The binder covers a patch of β-strands and neighbouring loops on Gar1, an H/ACA RNA-protein complex protein from Acidianus. This surface mixes hydrophobic side chains with acidic and basic ones. Every structure and binding effect described here is predicted by computation, not measured.

Target sequence, possibly a single domain: MTKINTFYLGTFYKQVLEDKWLIKASRDVDYTRHDPIGRIVLDSKGNRVGKVIDVIGNVQNPYALVIPITPSPPKGELYVEFPQRSKKVRRDRR

Starting antibody Fv: VH: QVQLVESGPEMRKPGESLKISCKTSGYTFTNYLIAWVRQLPGKGLQWMGIINPKDGTARYHPSVQGHVTMSTDSSLTTAYLQWSSLKASDTGIYYCARGPDQKYYVAMYRSWGQGTLVTVSS VL: DIQLTQSPDSLAVSLGERATINCKSSQSLFNERMDSSNLAWYQHKSGQPPKLLFFWVDLRMSGVSDRFSGSGSGTDFTLTIDNLQAEDVALYYCQHETRYTTNFGQGTKLEIK

Modelled complex:
Amino acid sequence: MTKINTFYLGTFYKQVLEDKWLIKASRDVDYTRHDPIGRIVLDSKGNRVGKVIDVIGNVQNPYALVIPITPSPPKGELYVEFPQRSKKVRRDRR
Amino acid sequence: QVQLVESGPEMRKPGESLKISCKTSGYTFTNYLIAWVRQLPGKGLQWMGIINPKDGTARYHPSVQGHVTMSTDSSLTTAYLQWSSLKASDTGIYYCARGPDQKYYVAMYRSWGQGTLVTVSS
Amino acid sequence: DIQLTQSPDSLAVSLGERATINCKSSQSLFNERMDSSNLAWYQHKSGQPPKLLFFWVDLRMSGVSDRFSGSGSGTDFTLTIDNLQAEDVALYYCQHETRYTTNFGQGTKLEIK
């Protein structure tokens, strides 16, 4: 089966646009290395809780914007999954 | 709690006018677009169009363009769907739904009205 | 614009078995920015408004049973309901979304055999 990599995203910072979450990293992240846009968000237990739709802010203070699928924001650290690209071979990102 | 409450059932004859409403609550009305979706007898769900309450602009599915008018009243947090001249083929159930937000336009229809039955017959 | 064709139009499945509903789009629905296709699934029971089950193919909404799964890519999509229950009797629709418009498939009626 496809292996899933997970990378630190941040923690819940605040709700915006009344139904979206703004996630702020509490430690260094490099969103240019592992671009979270389009990735499934996992809570600390590995449950899917949403999807990243944007990254805003600046290099030193990046925020991830998440559309949630659960009614309440998780309290712990959030991660994003990067699945193996078995079904993405035809999708060239260039 | 986001709620959309539609006006009650309507009975009309062909050629008559009608305006139905969708009263919203539990969110900032101008932050989200409102979509209308209908189900005609023996048919599936049909997206009719969407209106932006911030500036009043609307986009209509071609099948209803020119036949219906969408509008909003921000002071009443209410969206409207109206016909100037109903046809028997307009008989069906009409739903409003909270559509995408103004900024990201993700059309995830999570919140719906209960539906308004419109019956048009001679 | 983009046409969505569901198959079958109706389906009868025994309790406890698997129901499979297919949706095919006339064009790719893949959104490179979101790394997913803009395809949703809705359940519509008589007397109730439609209920969103999945967004972006396989993102299950809160409150939707894990017996339901969505899959597919590009133009071919599948809704699967395992261990079918009586409460699953409904019409099911695939739906594509764009910034300004959306269309539903013609629907699939699911019944208990």

Numbering is sequential along each chain. Binder residues are marked VH or VL, and all others belong to the target. The template is the best design so far, initially the starting Fv.

## Design 1

Problem: What follows from replacing VH Y to K at position 32, VH M to P at position 108 and VL S to R at position 28?

Solution: The design scores far below the template, with no reliable pose. VH Y32 originally hydrogen-bonds to D19 and the L17 backbone, VH M108 rests on I67, and VL S28 has no steady contact. Proline may distort CDR-H3, but no replacement is isolated.

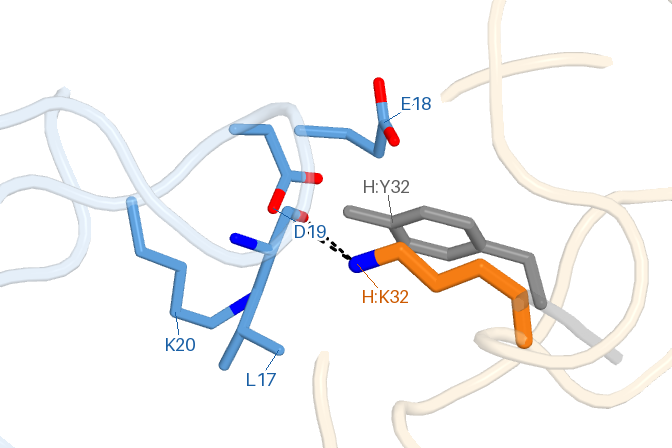
VH Y to K at position 32 near target L17, E18, D19 and K20, with the old side chain gray, the new orange and target residues blue. Dashes in these pictures mark polar contacts in a single prediction; the text follows the consensus of the predictions, so the two can differ.

## Design 2

Problem: How does the Fv fare with VH R to I at position 98, VH Y to V at position 104 and VL R to T at position 33?

Solution: It is a much poorer predicted binder, and its placement is uncertain. The replacements remove partners for target acids: VH R98 pairs with D19, while VL R33 and VH Y104 both bond to D54. Their combined loss may be responsible.

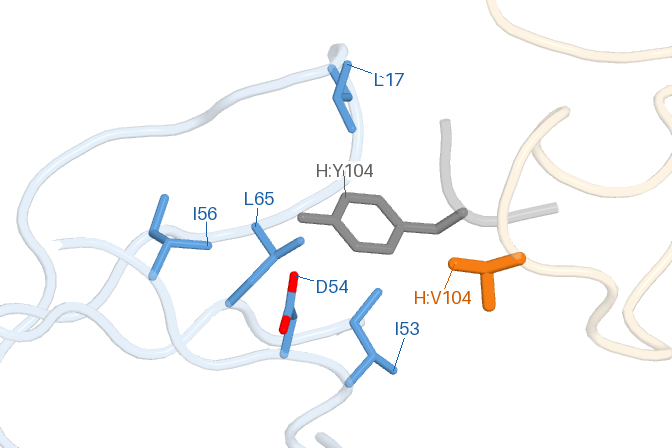
VH Y to V at position 104, overlaid on the template's pose, near target L17, I53, D54 and L65.

## Design 3

Problem: What happens with VH Y to F at position 27, T to S at position 28 and D to N at position 101?

Solution: The design scores far below the template and has no dependable pose. In the template, VH Y27 grazes E18, VH T28 hydrogen-bonds to it, and VH D101 forms a salt bridge with K20. All are conservative replacements, but asparagine lacks the charge for that bridge.

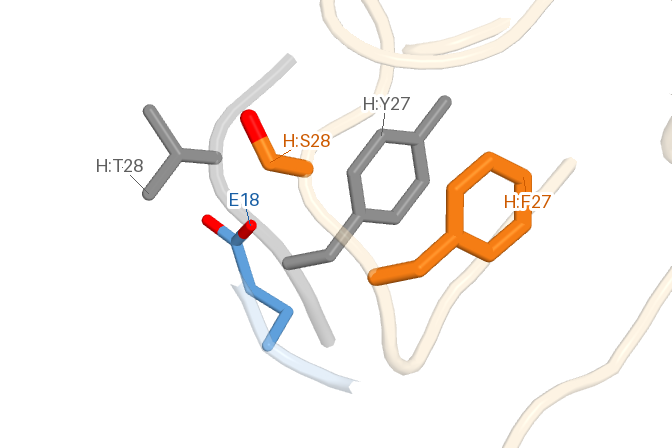
VH Y to F at position 27 and T to S at position 28 beside target E18.

## Design 4

Problem: What does VH D to Q at position 101 do alone?

Solution: It gives a much poorer predicted binder that cannot be placed confidently. Glutamine is longer and neutral, so losing the salt bridge to K20 is a likely cause, consistent with design 3.

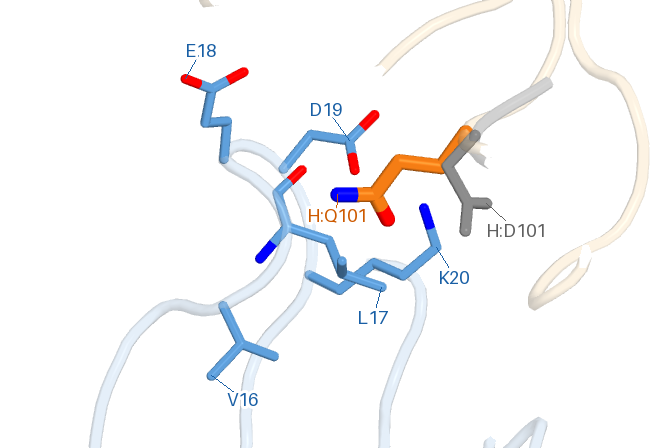
VH D to Q at position 101, overlaid on the template's pose, near target D19 and K20.

## Design 5

Problem: What is the effect of VL D to L at position 35?

Solution: The design scores above the template and succeeds it. The aspartate's salt bridges with R39 and R91 give way to leucine packing on G38 and R39, although VL M34 stops packing on K51. Exposed salt bridges compete with water, so covering this surface with a nonpolar group may be worth more.

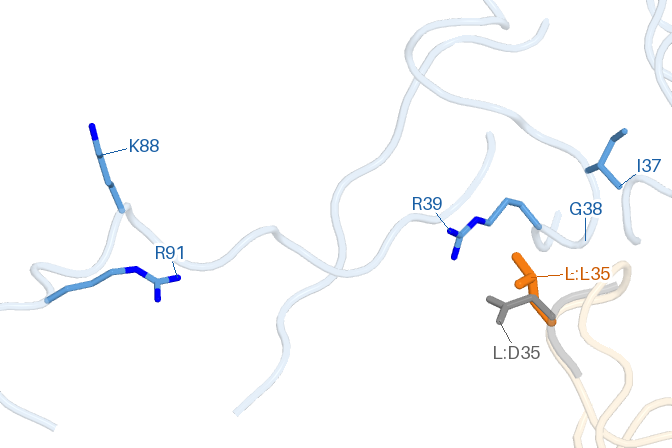
VL D to L at position 35 near target G38, R39 and R91.

## Design 6

Problem: How do VH Y to K at position 32, VH M to E at position 108 and VL M to L at position 61 perform together?

Solution: They make a better predicted binder, which becomes the template. VH K32 trades tyrosine's hydrogen bonds for a salt bridge with D19 and packing on E18, despite nearby K20. VH Y27 and VH N31 also engage E18. VH E108 keeps the I67 contact but approaches like-charged D19, VL L61 still covers I69, and VL D58 loses a bridge to R48.

Lysine plausibly suits this acidic loop, though the credit cannot be divided. Evidently it did not doom design 1 by itself.

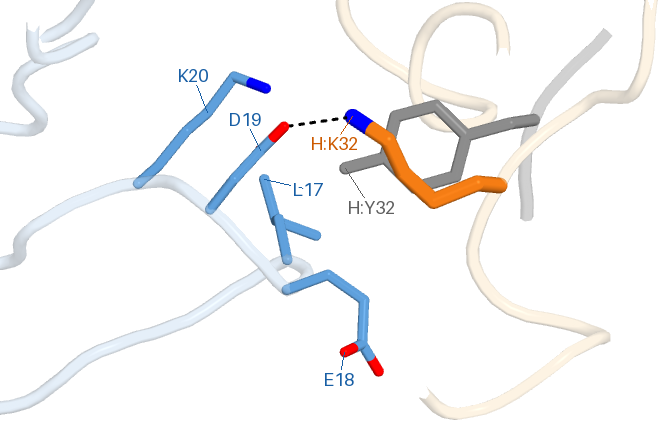
VH Y to K at position 32 beside target E18, D19 and K20.

## Design 7

Problem: What comes of VH A to G at position 107, VL N to H at position 31 and VL F to I at position 55?

Solution: This design scores above the template and is carried forward. VH 107 and VL 31 have no steady contact before or after. Framework residue VL I55 keeps phenylalanine's contact with I69 but not I67. VL L59 gains packing on I40, and VH E108 no longer meets D19 or I67. Less repulsion and adjusted packing may both help.

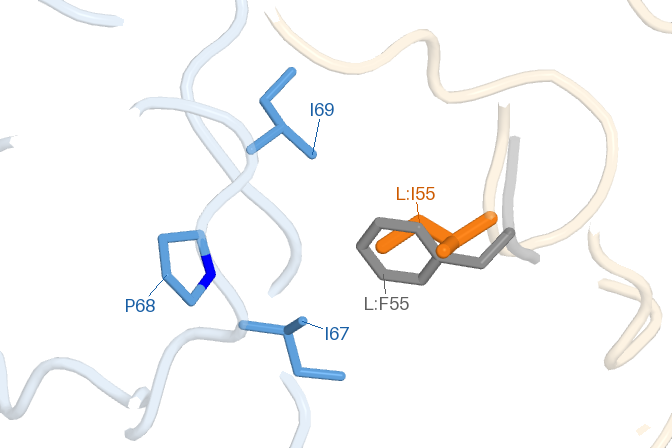
VL F to I at position 55 near target I67, P68 and I69.

## Design 8

Problem: Where do VH Y to R at position 104, VL Q to E at position 27 and VL L to V at position 59 leave the design?

Solution: It scores far below the template, without a trustworthy pose. The template's VH Y104 lies against L17, I53, D54 and L65, and VL L59 against I40, R48, K51 and I69, while VL Q27 has no steady partner. Charged arginine and shorter valine may fit these largely nonpolar surfaces less well.

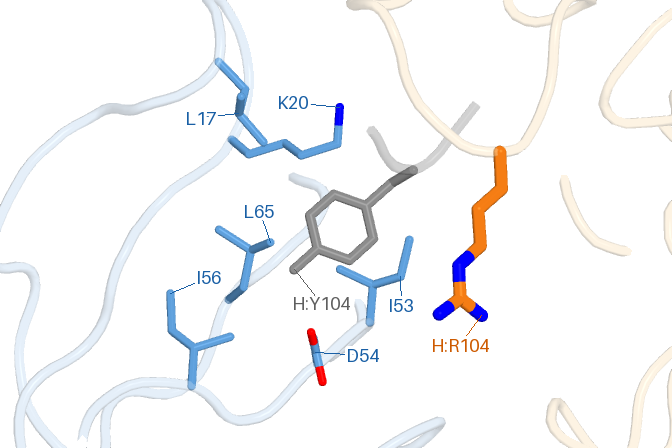
VH Y to R at position 104, overlaid on the template's pose, near target L17, I53, D54 and L65.

## Design 9

Problem: How does VH R to T at position 98 affect the prediction?

Solution: The result is a much poorer predicted binder with no settled pose. VH R98 now only brushes E18 and D19, so contacts do not explain the drop. It may support the base of CDR-H3 or supply charge near the acidic loop.

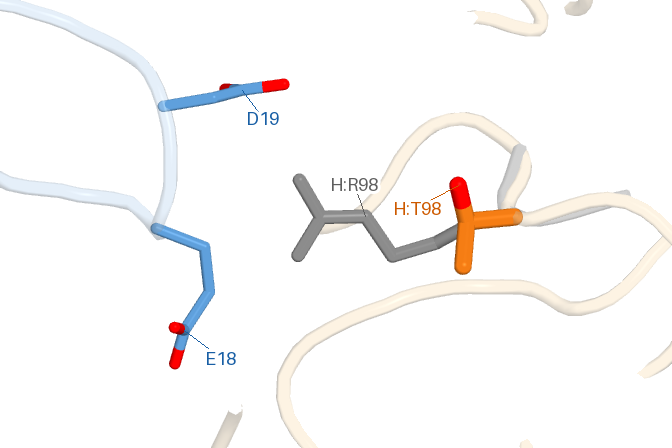
VH R to T at position 98, overlaid on the template's pose, near target E18 and D19.

## Design 10

Problem: What results from VH K to Y at position 32, VL M to Y at position 34 and VL L to D at position 35?

Solution: The design scores far below the template. VH Y32 recovers its hydrogen bonds, but the D19 salt bridge and packing around E18 disappear. VL D35 exchanges packing for a bridge to R39. VL Y34 keeps the backbone bond to K51 and the I53 contact, but packs on G38 instead of K51. Undoing replacements from designs 5 and 6 probably contributes.

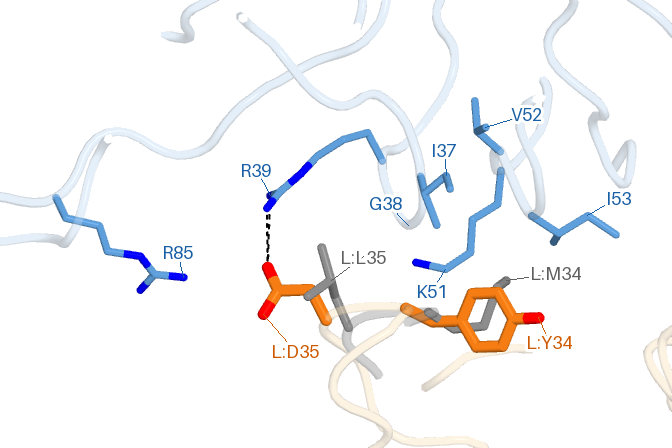
VL M to Y at position 34 and L to D at position 35 near target G38, R39, K51 and I53.

## Design 11

Problem: What does VH T to D at position 28 bring?

Solution: It scores about level with the template, which stays. The hydrogen bond to E18 survives, presumably because it uses the binder's backbone. Placing another acid near E18 appears to cost little.

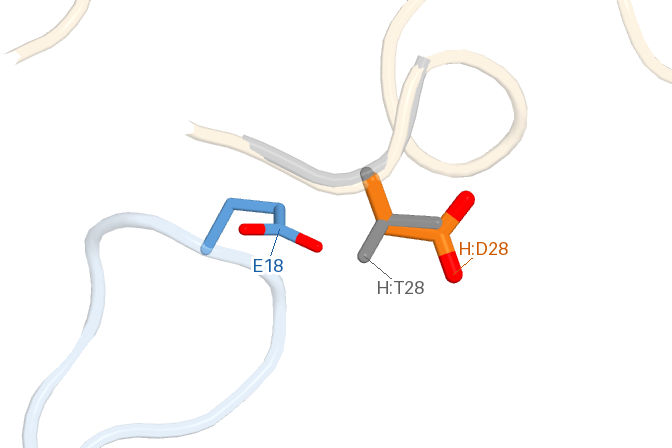
VH T to D at position 28 beside target E18.

## Design 12

Problem: How does the design respond to VL S to Y at position 36?

Solution: It becomes a much poorer predicted binder. Serine hardly reaches K51, whereas tyrosine packs on it, and VL W56 gains contact with I53 and I67. However, VL M34 loses its backbone bond and packing with K51, and VL R33 leaves I37. The bulky ring seems to displace CDR-L1.

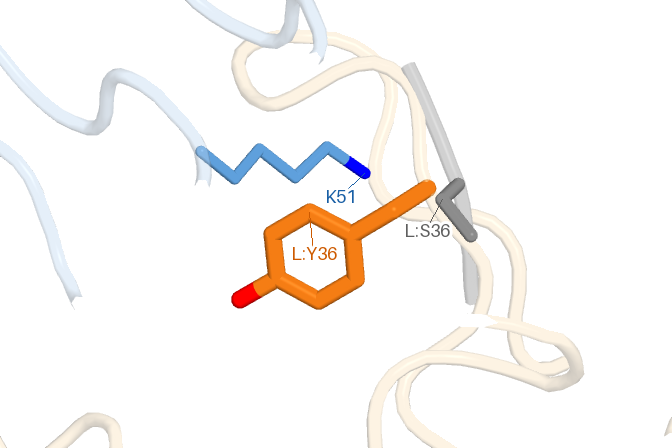
VL S to Y at position 36 beside target K51.

## Design 13

Problem: What is expected of VH K to Y at position 32, VH Y to K at position 104 and VL N to D at position 38?

Solution: Together they score far below the template, leaving the pose unresolved. The lysine that pairs with D19 and the ring that covers L17, I53 and L65 are both removed, perhaps too much at once. VL N38 has no steady contact, though an indirect effect is possible.

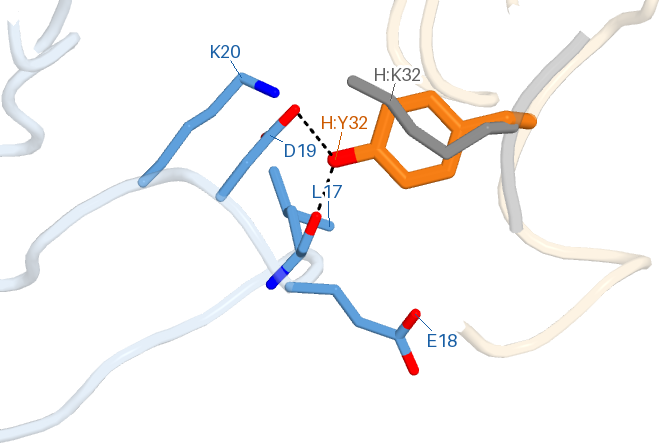
VH K to Y at position 32 near target L17, E18, D19 and K20.

## Design 14

Problem: How do VH Y to K at position 104, VL F to Y at position 30 and VL H to S at position 31 compare with the template?

Solution: The design scores about the same and is not adopted. VH K104 holds none of tyrosine's contacts, and neither VL position engages steadily before or after. VH K103 now packs on L17 and VH Y105 on L17 and I53, while VH V106 leaves I67. Neighbours apparently can cover the patch in place of VH Y104.

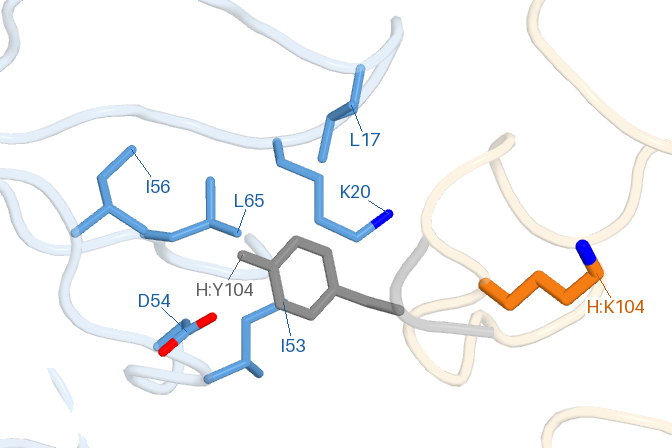
VH Y to K at position 104 near target L17, I53, D54 and L65.

## Design 15

Problem: What happens with VL S to N at position 28, R to L at position 33 and R to L at position 60?

Solution: The design is a much poorer predicted binder. VL R33 packs on I37 and pairs with D54, whereas leucine only skims I37 and G38. The other replacements make little or no contact, though VL L61 loses I69. The missing salt bridge is a plausible cause.

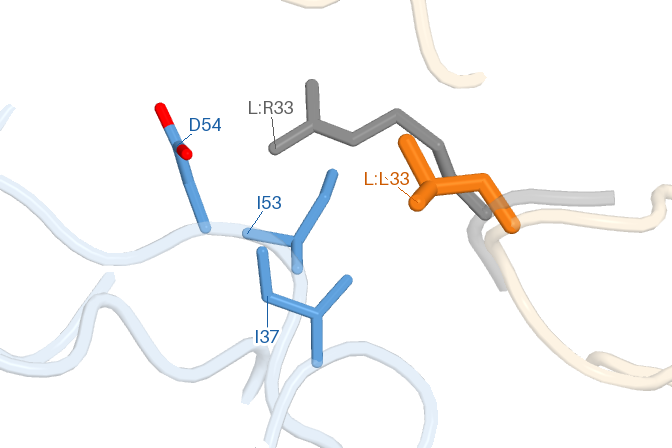
VL R to L at position 33 near target I37, I53 and D54.

## Design 16

Problem: What is the outcome of VH Y to K at position 104, VL R to D at position 33 and VL M to Y at position 34?

Solution: The design scores far below the template and yields no credible pose. Both template partners of D54, VH Y104 and VL R33, are gone, and the new aspartate could repel it. Tyrosine may also fit K51 and I53 differently from VL M34.

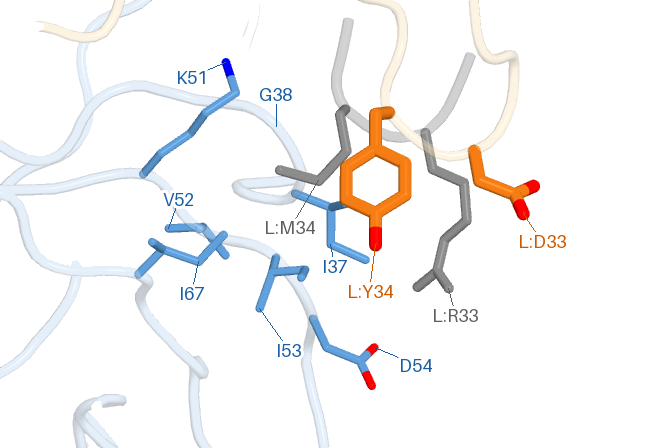
VL R to D at position 33 and M to Y at position 34, overlaid on the template's pose, near target K51, I53 and D54.

## Design 17

Problem: What follows from VH K to I at position 32, VL F to G at position 30 and VL D to Y at position 58?

Solution: A much poorer predicted binder results. VH I32 still packs on E18 but cannot pair with D19, which may matter most. VL 30 remains without steady contact and VL 58 still just grazes R48. CDR-H3 loses packing on I53 and I67, despite a new backbone bond from VH V106 to K20.

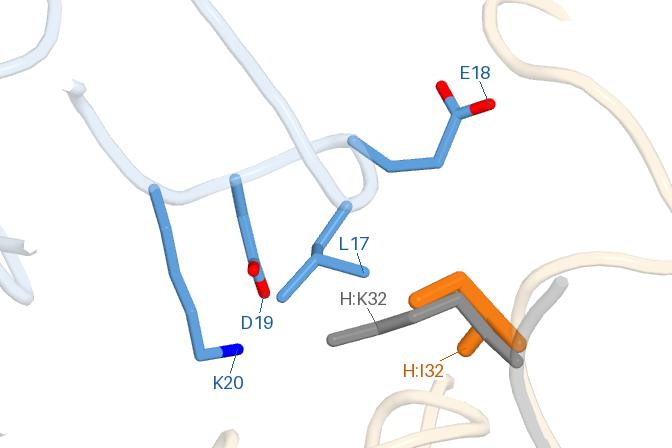
VH K to I at position 32 near target E18, D19 and K20.

## Design 18

Problem: How does the Fv do with VH Y to R at position 27, VL F to A at position 30 and VL R to F at position 33?

Solution: It scores far below the template. VL F33 gives up the D54 salt bridge and scarcely meets I37, while VL 30 stays disengaged. VH R27 loses tyrosine's packing on E18. VH T30 and VH R98 gain bonds to E18, but VH T28 and VH N31 lose theirs. Either disturbed region could contribute.

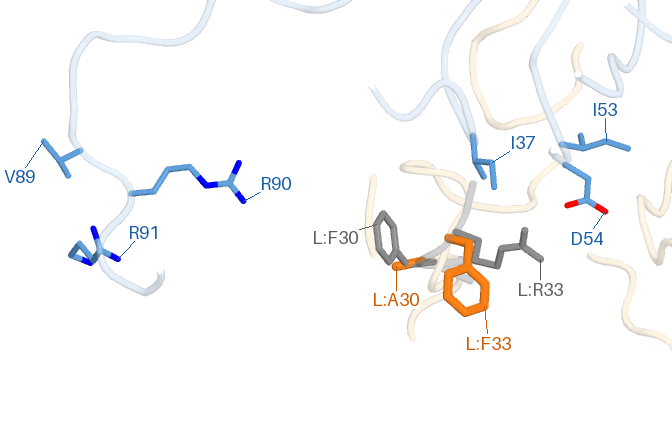
VL F to A at position 30 and R to F at position 33 near target I37, D54 and R91.

## What the target favors

Design 7 is the best overall and scores far above the starting Fv, with a confidently predicted interface. It carries the replacements from designs 5, 6 and 7.

Final sequence: VH: QVQLVESGPEMRKPGESLKISCKTSGYTFTNKLIAWVRQLPGKGLQWMGIINPKDGTARYHPSVQGHVTMSTDSSLTTAYLQWSSLKASDTGIYYCARGPDQKYYVGEYRSWGQGTLVTVSS VL: DIQLTQSPDSLAVSLGERATINCKSSQSLFHERMLSSNLAWYQHKSGQPPKLLFIWVDLRLSGVSDRFSGSGSGTDFTLTIDNLQAEDVALYYCQHETRYTTNFGQGTKLEIK

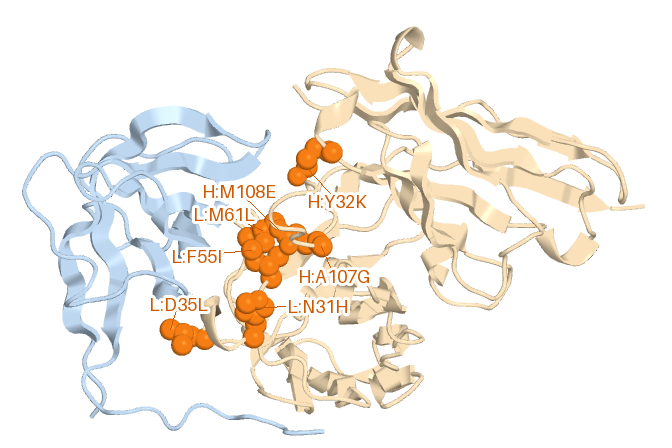
The final complex, with the target pale blue, the binder pale orange and side chains that differ from the start as orange spheres.

Around E18, D19 and K20, the predictions favor complementary charge: aspartate at VH 101, arginine at VH 98 and probably lysine at VH 32. D54 appears to want arginine at VL 33, although that position is never changed alone.

Elsewhere they favor nonpolar cover: VL L35 on G38 and R39, VH Y104 or its neighbours on L17 and I53, and VL I55, L59 and L61 around I69. Backbone hydrogen bonds from VH 28 to E18, VL M34 to K51 and VL S62 to I69 complete the modelled grip.

The predictions argue against neutralizing VH 101 or VL 33, placing threonine at VH 98, returning aspartate to VL 35, or crowding K51 with a bulky ring at VL 36.